Engineer: The target is the bacterial ATP-dependent Clp protease adapter protein ClpS: MVLLNDDYTPMDFVVDVLMKFFGMNEEKATQVMLLVHTQGKAVCGVYTRDIAETKAAQVNQYSSECEHPLLCEIERAD

The starting antibody Fv, numbered sequentially along each chain, is: VH: EVQLVESGGGLVQPGGSLRLSCAASGFTYSSSVMHWVRQAPGKGLEWVASIITFNGSTYYADSVKGRFTISADTSKNTAYLQMNSLRAEDTAVYYCARIDFRTQSGPYFAFHYWGQGTLVTVSS VL: DIQMTQSPSSLSASVGDRVTITCRASQDISNGLAWYQQKPGKAPKLLIYSATTLQSGVPSRFSGSRSGTDFTLTISSLQPEDFATYYCQQGSMPPLSATFGQGTKVEIK

Computed backbone of the complex, before any changes:
């Protein structure tokens, strides 16, 4: 699973998403957020396909409801 | 609550070396980016170096690349700036600084917290 | 490399005047610009980040604006405590880097 960033998504919102939907503490969520912003994307977790799709949909719905363009995508974990 | 305290400044001859320290408190160090910014007497501000503490990724201004090394010791909440091959133009007050990610938008950052600075003088 | 061209280098103004300082980026930096105030012998203090957002605790007479790559810091009614040097700064990742403008010294007359 990969979290993409753009110019409009606040860093603190990305941290909150990672804590809320991926169960990260603030320390870990901030580290992952830094990878998203410095490397363009970061792995938020590894799940079965059905669970990964559900988490991506939940994040994207929440981001849309809060009017942020943050996108969560799934990738194979090979 | 956030405190940054620089130390290690002093007088050094050209070609010499000096190591600066930035002791930090009041925030989670392992999820931070630490920075050095300098100011030559009567001159403007110049970013010098940054380090992402948890993975050790480092970034340098061209003016110091190859001569300065930034590092961090997470067990001591301290960042270091090792300065080698010092030149007269490196004479400056050196500040350490920190970003507050709770107030940033997108990939852009500002320096929210600054130490008091430590003076480095490079002179014969 | 992104260069920040700040103007004027110095200015004199009276208490109550409207003061405008400009900063031009050499390329598009979106809203990624900050403004700082620095008084003699002190570390810089953040005033504005993201071009227009006022840092907590900063008086409302300070404001920032953007038009393309041109950025403006405005002090709507200059106060005696506003005597200082002001810097603009861009910082971005990736890659992580930062650049400051050359500074504007504001003298109160």
């Amino acid at each position: 699973m990969v979290l993409l960033n753009d110019d409009y998504t606040p860093m603190d919102f990305v941290v909150d998403v990672l804590m809320k939907f991926f169960g990260m503490n603030e320390e870990k969520a901030t580290q992952v957020m830094l990878l998203v912003h410095t490397q363009g994307k970061a792995v938020c977790g590894v799940y079965t396909r059905d669970i990964a799709e559900t988490k991506a949909a939940q994040v994207n719905q929440y981001s849309s409801e809060c009017e942020h363009p943050l996108l969560c995508e799934i990738e194979r974990a090979d | 609550e956030v405190q940054l305290v620089e130390s290690g400044g002093g007088l050094v001859q050209p070609g010499g070396s000096l190591r600066l320290s930035c002791a930090a408190s009041g925030f989670t160090y392992s999820s931070s980016v630490m920075h050095w910014v300098r100011q030559a007497p009567g001159k403007g501000l110049e970013w010098v170096a940054s380090i992402i503490t948890f993975n050790g990724s480092t970034y340098y201004a061209d003016s110091v690349k190859g001569r300065f090394t930034i590092s961090a010791d997470t067990s001591k909440n301290t960042a270091y700036l090792q300065m080698n091959s010092l030149r007269a133009e490196d004479t400056a007050v050196y500040y350490c600084a920190r970003i507050d990610f709770r107030t940033q938008s997108g990939p852009y950052f500002a320096f929210h917290y600054w130490g008091q600075g430590t003076l480095v003088t490079v002179s014969s | 490399d992104i260069q920040m061209t700040q103007s004027p280098s110095s200015l004199s103004a009276s208490v109550g005047d409207r003061v405008t300082i400009t900063c031009r980026a050499s390329q598009d930096i979106s809203n990624g610009l900050a403004w700082y105030q620095q008084k003699p012998g002190k570390a810089p203090k953040l005033l504005i980040y993201s071009a227009t957002t006022l840092q907590s605790g900063v008086p409302s007479r300070f404001s920032g604006s953007r038009s393309g790559t041109d950025f403006t810091l405005t002090i709507s009614s200059l106060q005696p405590e506003d005597f200082a040097t002001y810097y603009c700064q861009q910082g971005s990742m990736p890659p992580l880097s930062a650049t400051f403008g050359q500074g504007t010294k504001v003298e109160i007359k």

Analyst: All structures and binding effects here are computed, and would need confirming by experiment.

Engineer: What follows from heavy-chain S to D at position 30, G to R at 106 and P to E at 107?

Analyst: The variant is predicted to bind far more weakly than the starting design, our reference. Originally, S30 hydrogen-bonds to target E27 and Q31, G106 pairs backbones with target T9, and P107 rests against target D7. The new acids may repel E27 and D7, but the variant has no reliable placement.

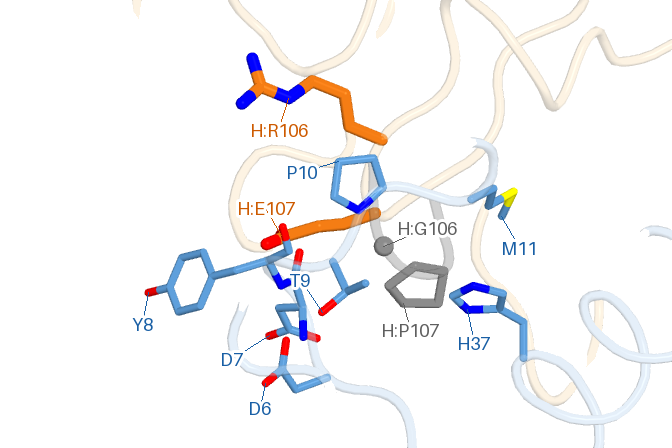
Heavy-chain G to R at 106 and P to E at 107, overlaid on the reference pose near target D7 and T9, with old side chains gray, new ones orange and target residues blue. Dashes in these pictures mark polar contacts in a single prediction; some don't hold up in repeat predictions, and the text doesn't count them.

Engineer: And heavy-chain S to Y at position 31 with F to W at 101?

Analyst: That is predicted to impair binding greatly. In the reference, S31 lies against target E27 and T30, and F101 against target M11, T30, M33 and L34. Larger rings might crowd this helical surface, though their placement is uncertain.

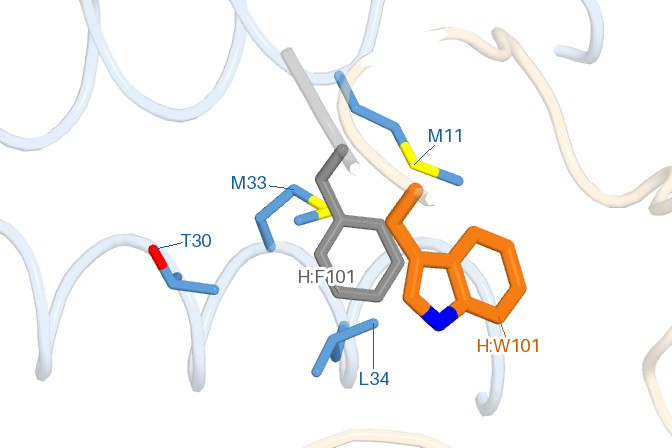
Heavy-chain F to W at 101, with target M11, T30, M33 and L34.

Engineer: What about heavy-chain I to L at position 52 and F to Y at 101?

Analyst: Predicted binding is about the same. I52 rests on target T38, whereas L52 only grazes target L35 and T38. Y101 loses target T30 but keeps M11, M33 and L34, suggesting either ring suits this hydrophobic patch. The reference stays.

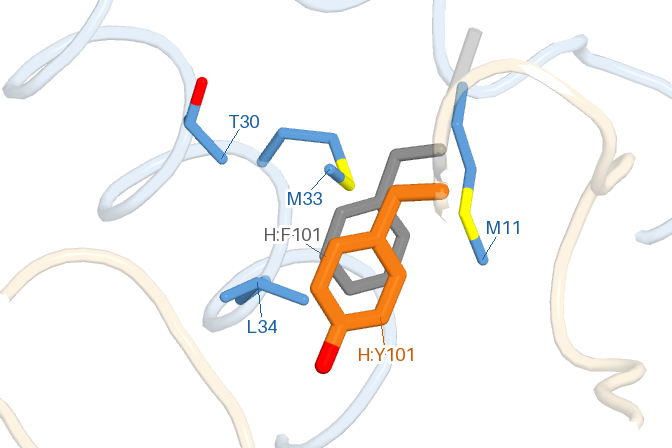
Heavy-chain F to Y at 101, with target M11, T30, M33 and L34.

Engineer: Heavy-chain T to V at position 28, S to I at 31 and V to N at 33?

Analyst: Much weaker binding is predicted. The original CDR-H1 residues line a target helix at E27, T30 and L34. Hydrophobic groups beside E27 and a polar amide beside L34 may be mismatched, but no dependable pose shows this.

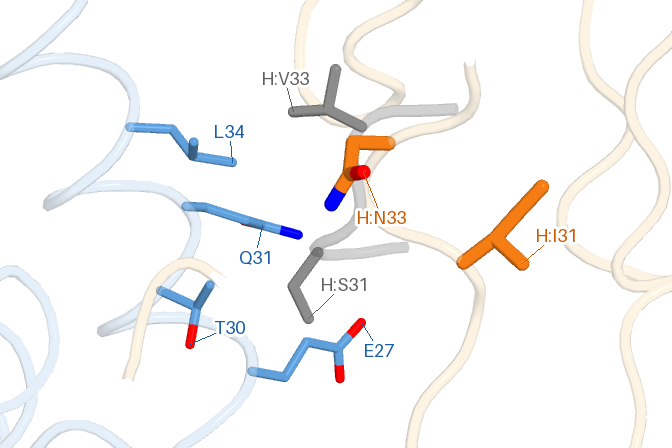
Heavy-chain S to I at 31 and V to N at 33, overlaid on the reference pose near target E27, T30 and L34.

Engineer: How about heavy-chain S to T at position 30, R to M at 102 and S to T at 105?

Analyst: Binding is predicted to be essentially unchanged, so none is kept. Threonine at 30 preserves the hydrogen bonds to target E27 and Q31, and position 105 still skims target P10. M102 gives up arginine's salt bridges to target D16 and E26, which suggests they are dispensable.

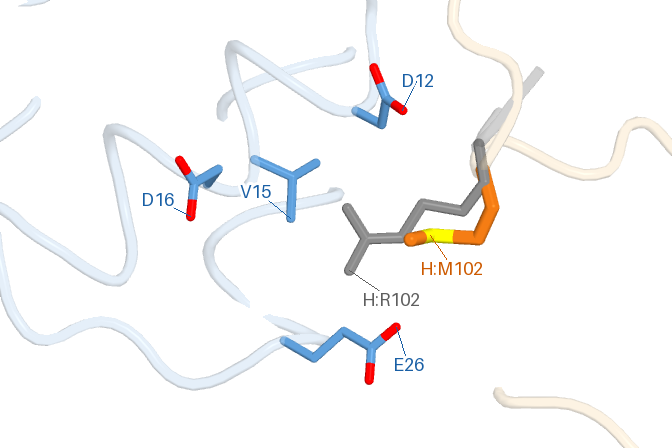
Heavy-chain R to M at 102, with target D12, D16 and E26.

Engineer: Heavy-chain S to Y at position 30, F to N at 54 and F to M at 101?

Analyst: These are predicted to impair binding severely, leaving the pose unresolved. F54, in CDR-H2, normally covers target Q31, L34 and L35, sharing L34 with F101. Losing both rings and the serine at 30 could cost hydrophobic contact and hydrogen bonds together.

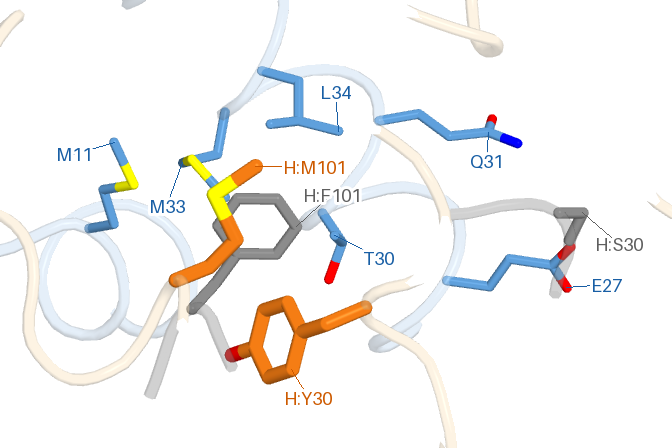
Heavy-chain F to M at 101 and S to Y at 30, with target M11, E27, Q31 and L34.

Engineer: What of heavy-chain I to W at position 52, P to A at 107 and Y to H at 108?

Analyst: This variant is predicted to bind much more weakly, and its contacts are uncertain. Tryptophan may be too bulky beside target T38, while alanine may loosen CDR-H3 near target D7. The original Y108 only brushes target D7 and M11.

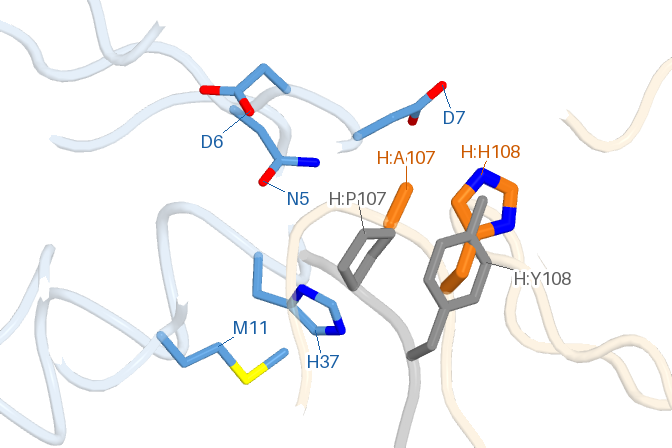
Heavy-chain P to A at 107 and Y to H at 108, with target D7 and M11.

Engineer: And heavy-chain S to Q at position 30, V to S at 33 and G to S at 106?

Analyst: It is predicted to bind more weakly. Q30 loses the hydrogen bonds to target E27 and Q31, S33 leaves target L34, and S106 loses the backbone bond to target T9. Heavy-chain T28 and S31 also disengage. New contacts from heavy-chain I52 and R102 apparently fail to compensate.

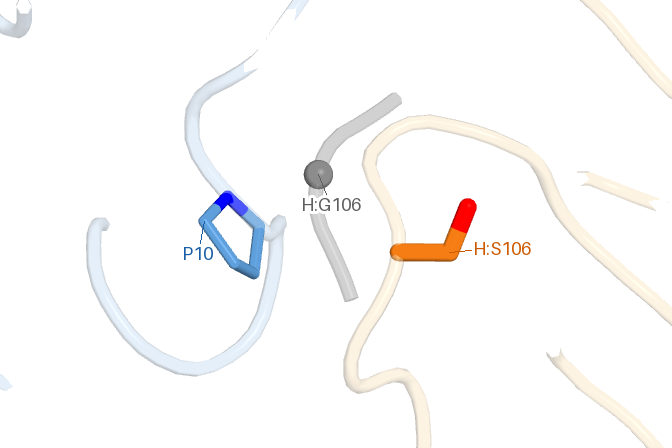
Heavy-chain G to S at 106 near target P10, with the old binder overlaid on the new pose.

Engineer: Heavy-chain F to L at position 54 with Q to Y at 104?

Analyst: The pair is predicted to impair binding sharply. Leucine may not replace the broad ring over target Q31, L34 and L35, and tyrosine may fit poorly where Q104 meets target M11. Without a trustworthy pose, either could be responsible.

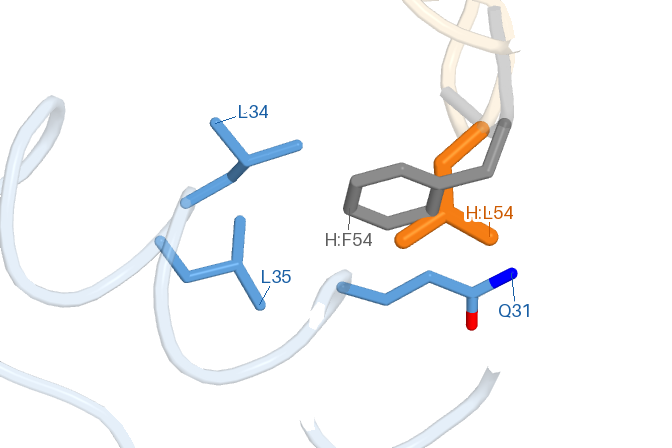
Heavy-chain F to L at 54, overlaid on the reference pose near target Q31, L34 and L35.

Engineer: What about heavy-chain S to G at position 30, S to K at 31 and F to N at 101?

Analyst: Far weaker binding is predicted, with no settled placement. Both serines beside target E27 are gone, and polar asparagine probably substitutes poorly for the ring against target M11, M33 and L34.

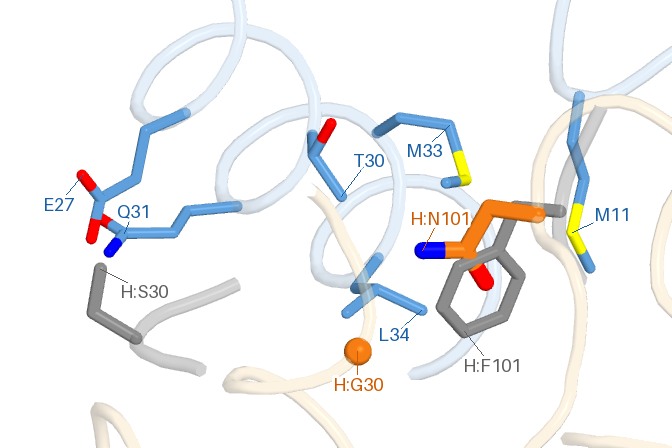
Heavy-chain F to N at 101 and S to G at 30, with target M11, E27, M33 and L34.

Engineer: Heavy-chain F to T at position 54 and G to R at 106?

Analyst: The variant is predicted to bind far more weakly. Threonine offers target L34 and L35 less surface, and arginine may hinder the close backbone approach that glycine makes to target T9. The new geometry is too uncertain to tell.

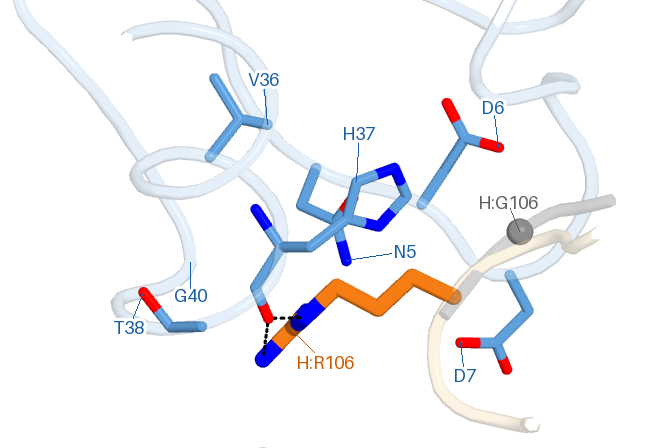
Heavy-chain G to R at 106, with target D6, D7 and H37.

Engineer: How about heavy-chain F to Y at position 101 and R to D at 102, plus light-chain S to T at 30?

Analyst: This is predicted to bind more tightly, and becomes the reference. Y101 holds target M11, M33 and L34, while D102 loses the salt bridges and merely skims target D12. Light-chain T30 newly grazes target Y8. Elsewhere, heavy-chain G106 gains a backbone hydrogen bond to target H37, and heavy-chain Y108 settles against target Y8. CDR-H3 may be seated better, but no single change can be credited.

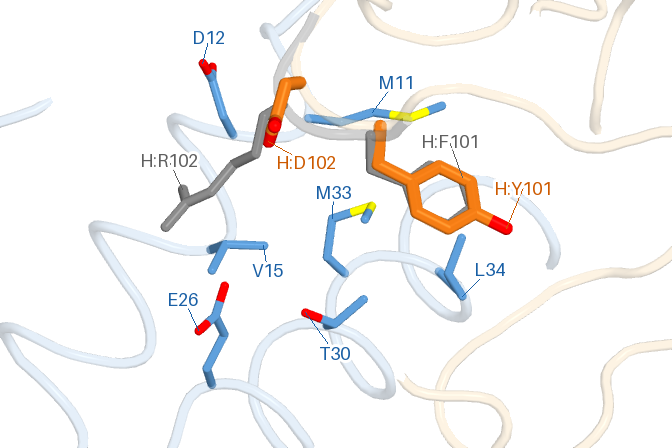
Heavy-chain F to Y at 101 and R to D at 102, with target M11, D12, E26 and L34.

Engineer: Heavy-chain S to G at position 31, S to Y at 57 and P to S at 107?

Analyst: They are predicted to impair binding greatly, with no clear pose. In the reference, S31 meets target E27 and T30, S57 brushes target Q39, and P107 now lies against target Y8. Looser loops or added bulk near Q39 might explain it.

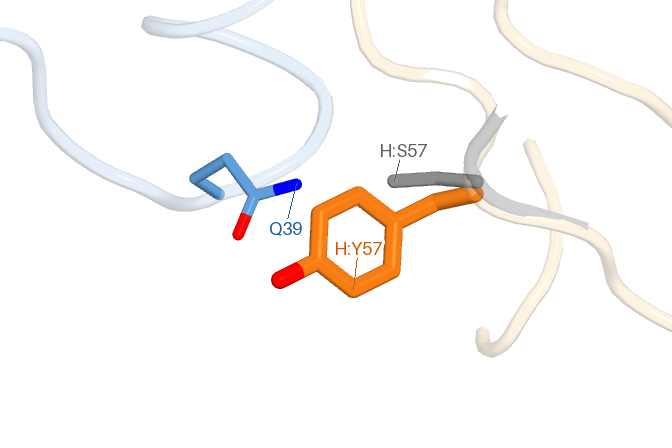
Heavy-chain S to Y at 57, overlaid on the reference pose near target Q39.

Engineer: And light-chain M to L at position 93 with P to N at 94?

Analyst: The pair is predicted to improve binding, and both join the reference. In CDR-L3, L93 keeps methionine's contacts with target H37 and T38, while N94 meets target T38 where proline met Q39. Heavy-chain G106 loses its bond to target H37, so the contacts do not clearly explain the gain.

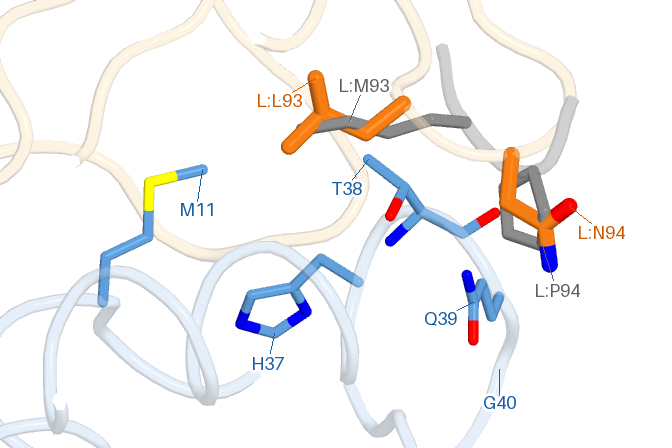
Light-chain M to L at 93 and P to N at 94, with target H37, T38 and Q39.

Engineer: Heavy-chain T to S at position 28, I to F at 52 and F to Q at 54?

Analyst: Binding is predicted to be much weaker. The reference residues touch target E27, T38 and the L34 patch, respectively. A ring may crowd T38 and glutamine may suit the patch poorly, though the variant cannot be placed reliably.

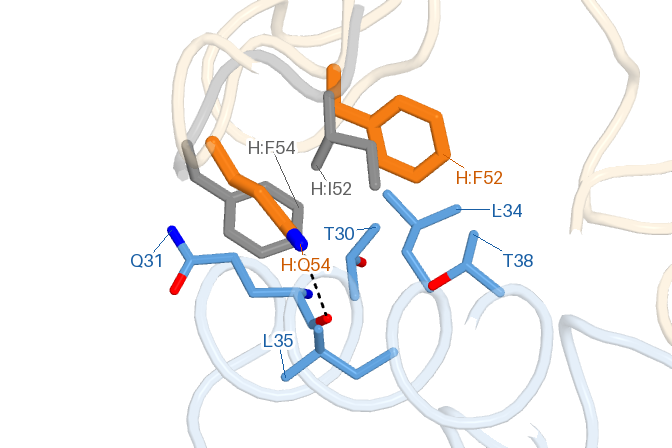
Heavy-chain F to Q at 54 and I to F at 52, with target Q31, L34, L35 and T38.

Engineer: What about heavy-chain Y to I at position 101 and P to S at 107?

Analyst: That variant is predicted to bind far more weakly. I101 keeps target M11 and M33 but trades L34 for T30. S107 hydrogen-bonds to target N5, where proline only grazed Y8 and H37, while heavy-chain S105 and Y108 both leave target Y8. The lost packing seems to outweigh the new bond.

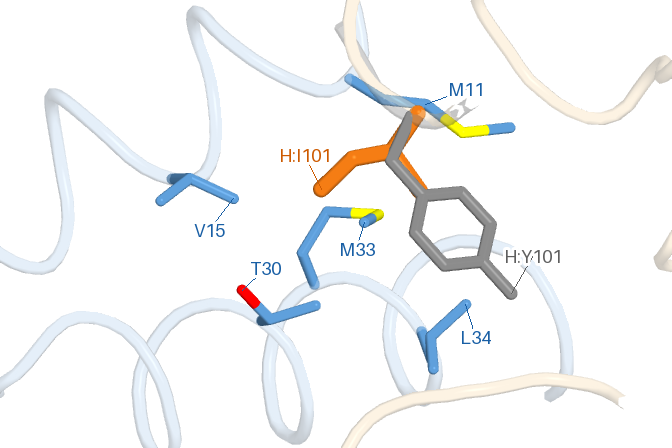
Heavy-chain Y to I at 101, with target M11, T30, M33 and L34.

Engineer: Which design is best overall?

Analyst: The one carrying heavy-chain Y101 and D102 with light-chain T30, L93 and N94. It is predicted to bind far more tightly than the start, with moderate confidence in its interface: VH: EVQLVESGGGLVQPGGSLRLSCAASGFTYSSSVMHWVRQAPGKGLEWVASIITFNGSTYYADSVKGRFTISADTSKNTAYLQMNSLRAEDTAVYYCARIDYDTQSGPYFAFHYWGQGTLVTVSS VL: DIQMTQSPSSLSASVGDRVTITCRASQDITNGLAWYQQKPGKAPKLLIYSATTLQSGVPSRFSGSRSGTDFTLTISSLQPEDFATYYCQQGSLNPLSATFGQGTKVEIK

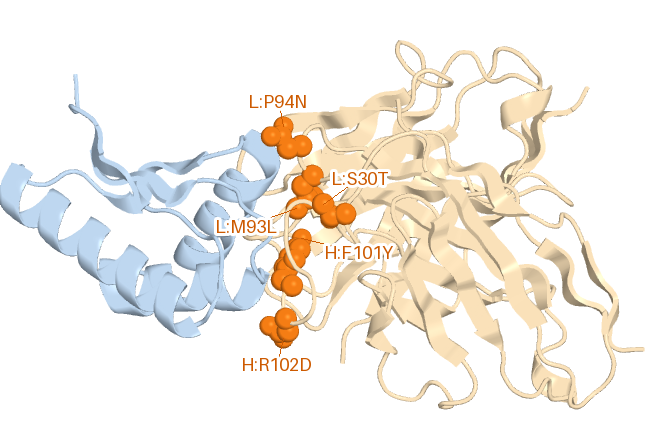
The final complex, with the target pale blue, the binder pale orange and side chains that differ from the start as orange spheres.

Engineer: What does this target want from a binder?

Analyst: The predictions favor aromatic rings around target L34: heavy-chain F54, and Y or F at 101, flanked by hydrophobic V33 and I52. Small hydroxyl side chains at heavy-chain 28, 30 and 31 suit the surface around target E27. Heavy-chain Q104 and G106 pair backbones with target M11 and T9, while heavy-chain S105 and Y108 and light-chain N31 surround target Y8. Light-chain L93 and N94 suit the helix end at target H37 and T38.

Salt bridges from heavy-chain 102 appear unnecessary. In the heavy chain, the predictions disfavor removing either ring, enlarging S31, putting aromatics at 52, or replacing G106 or P107. Because the changes all come in groups, each of these preferences is an inference.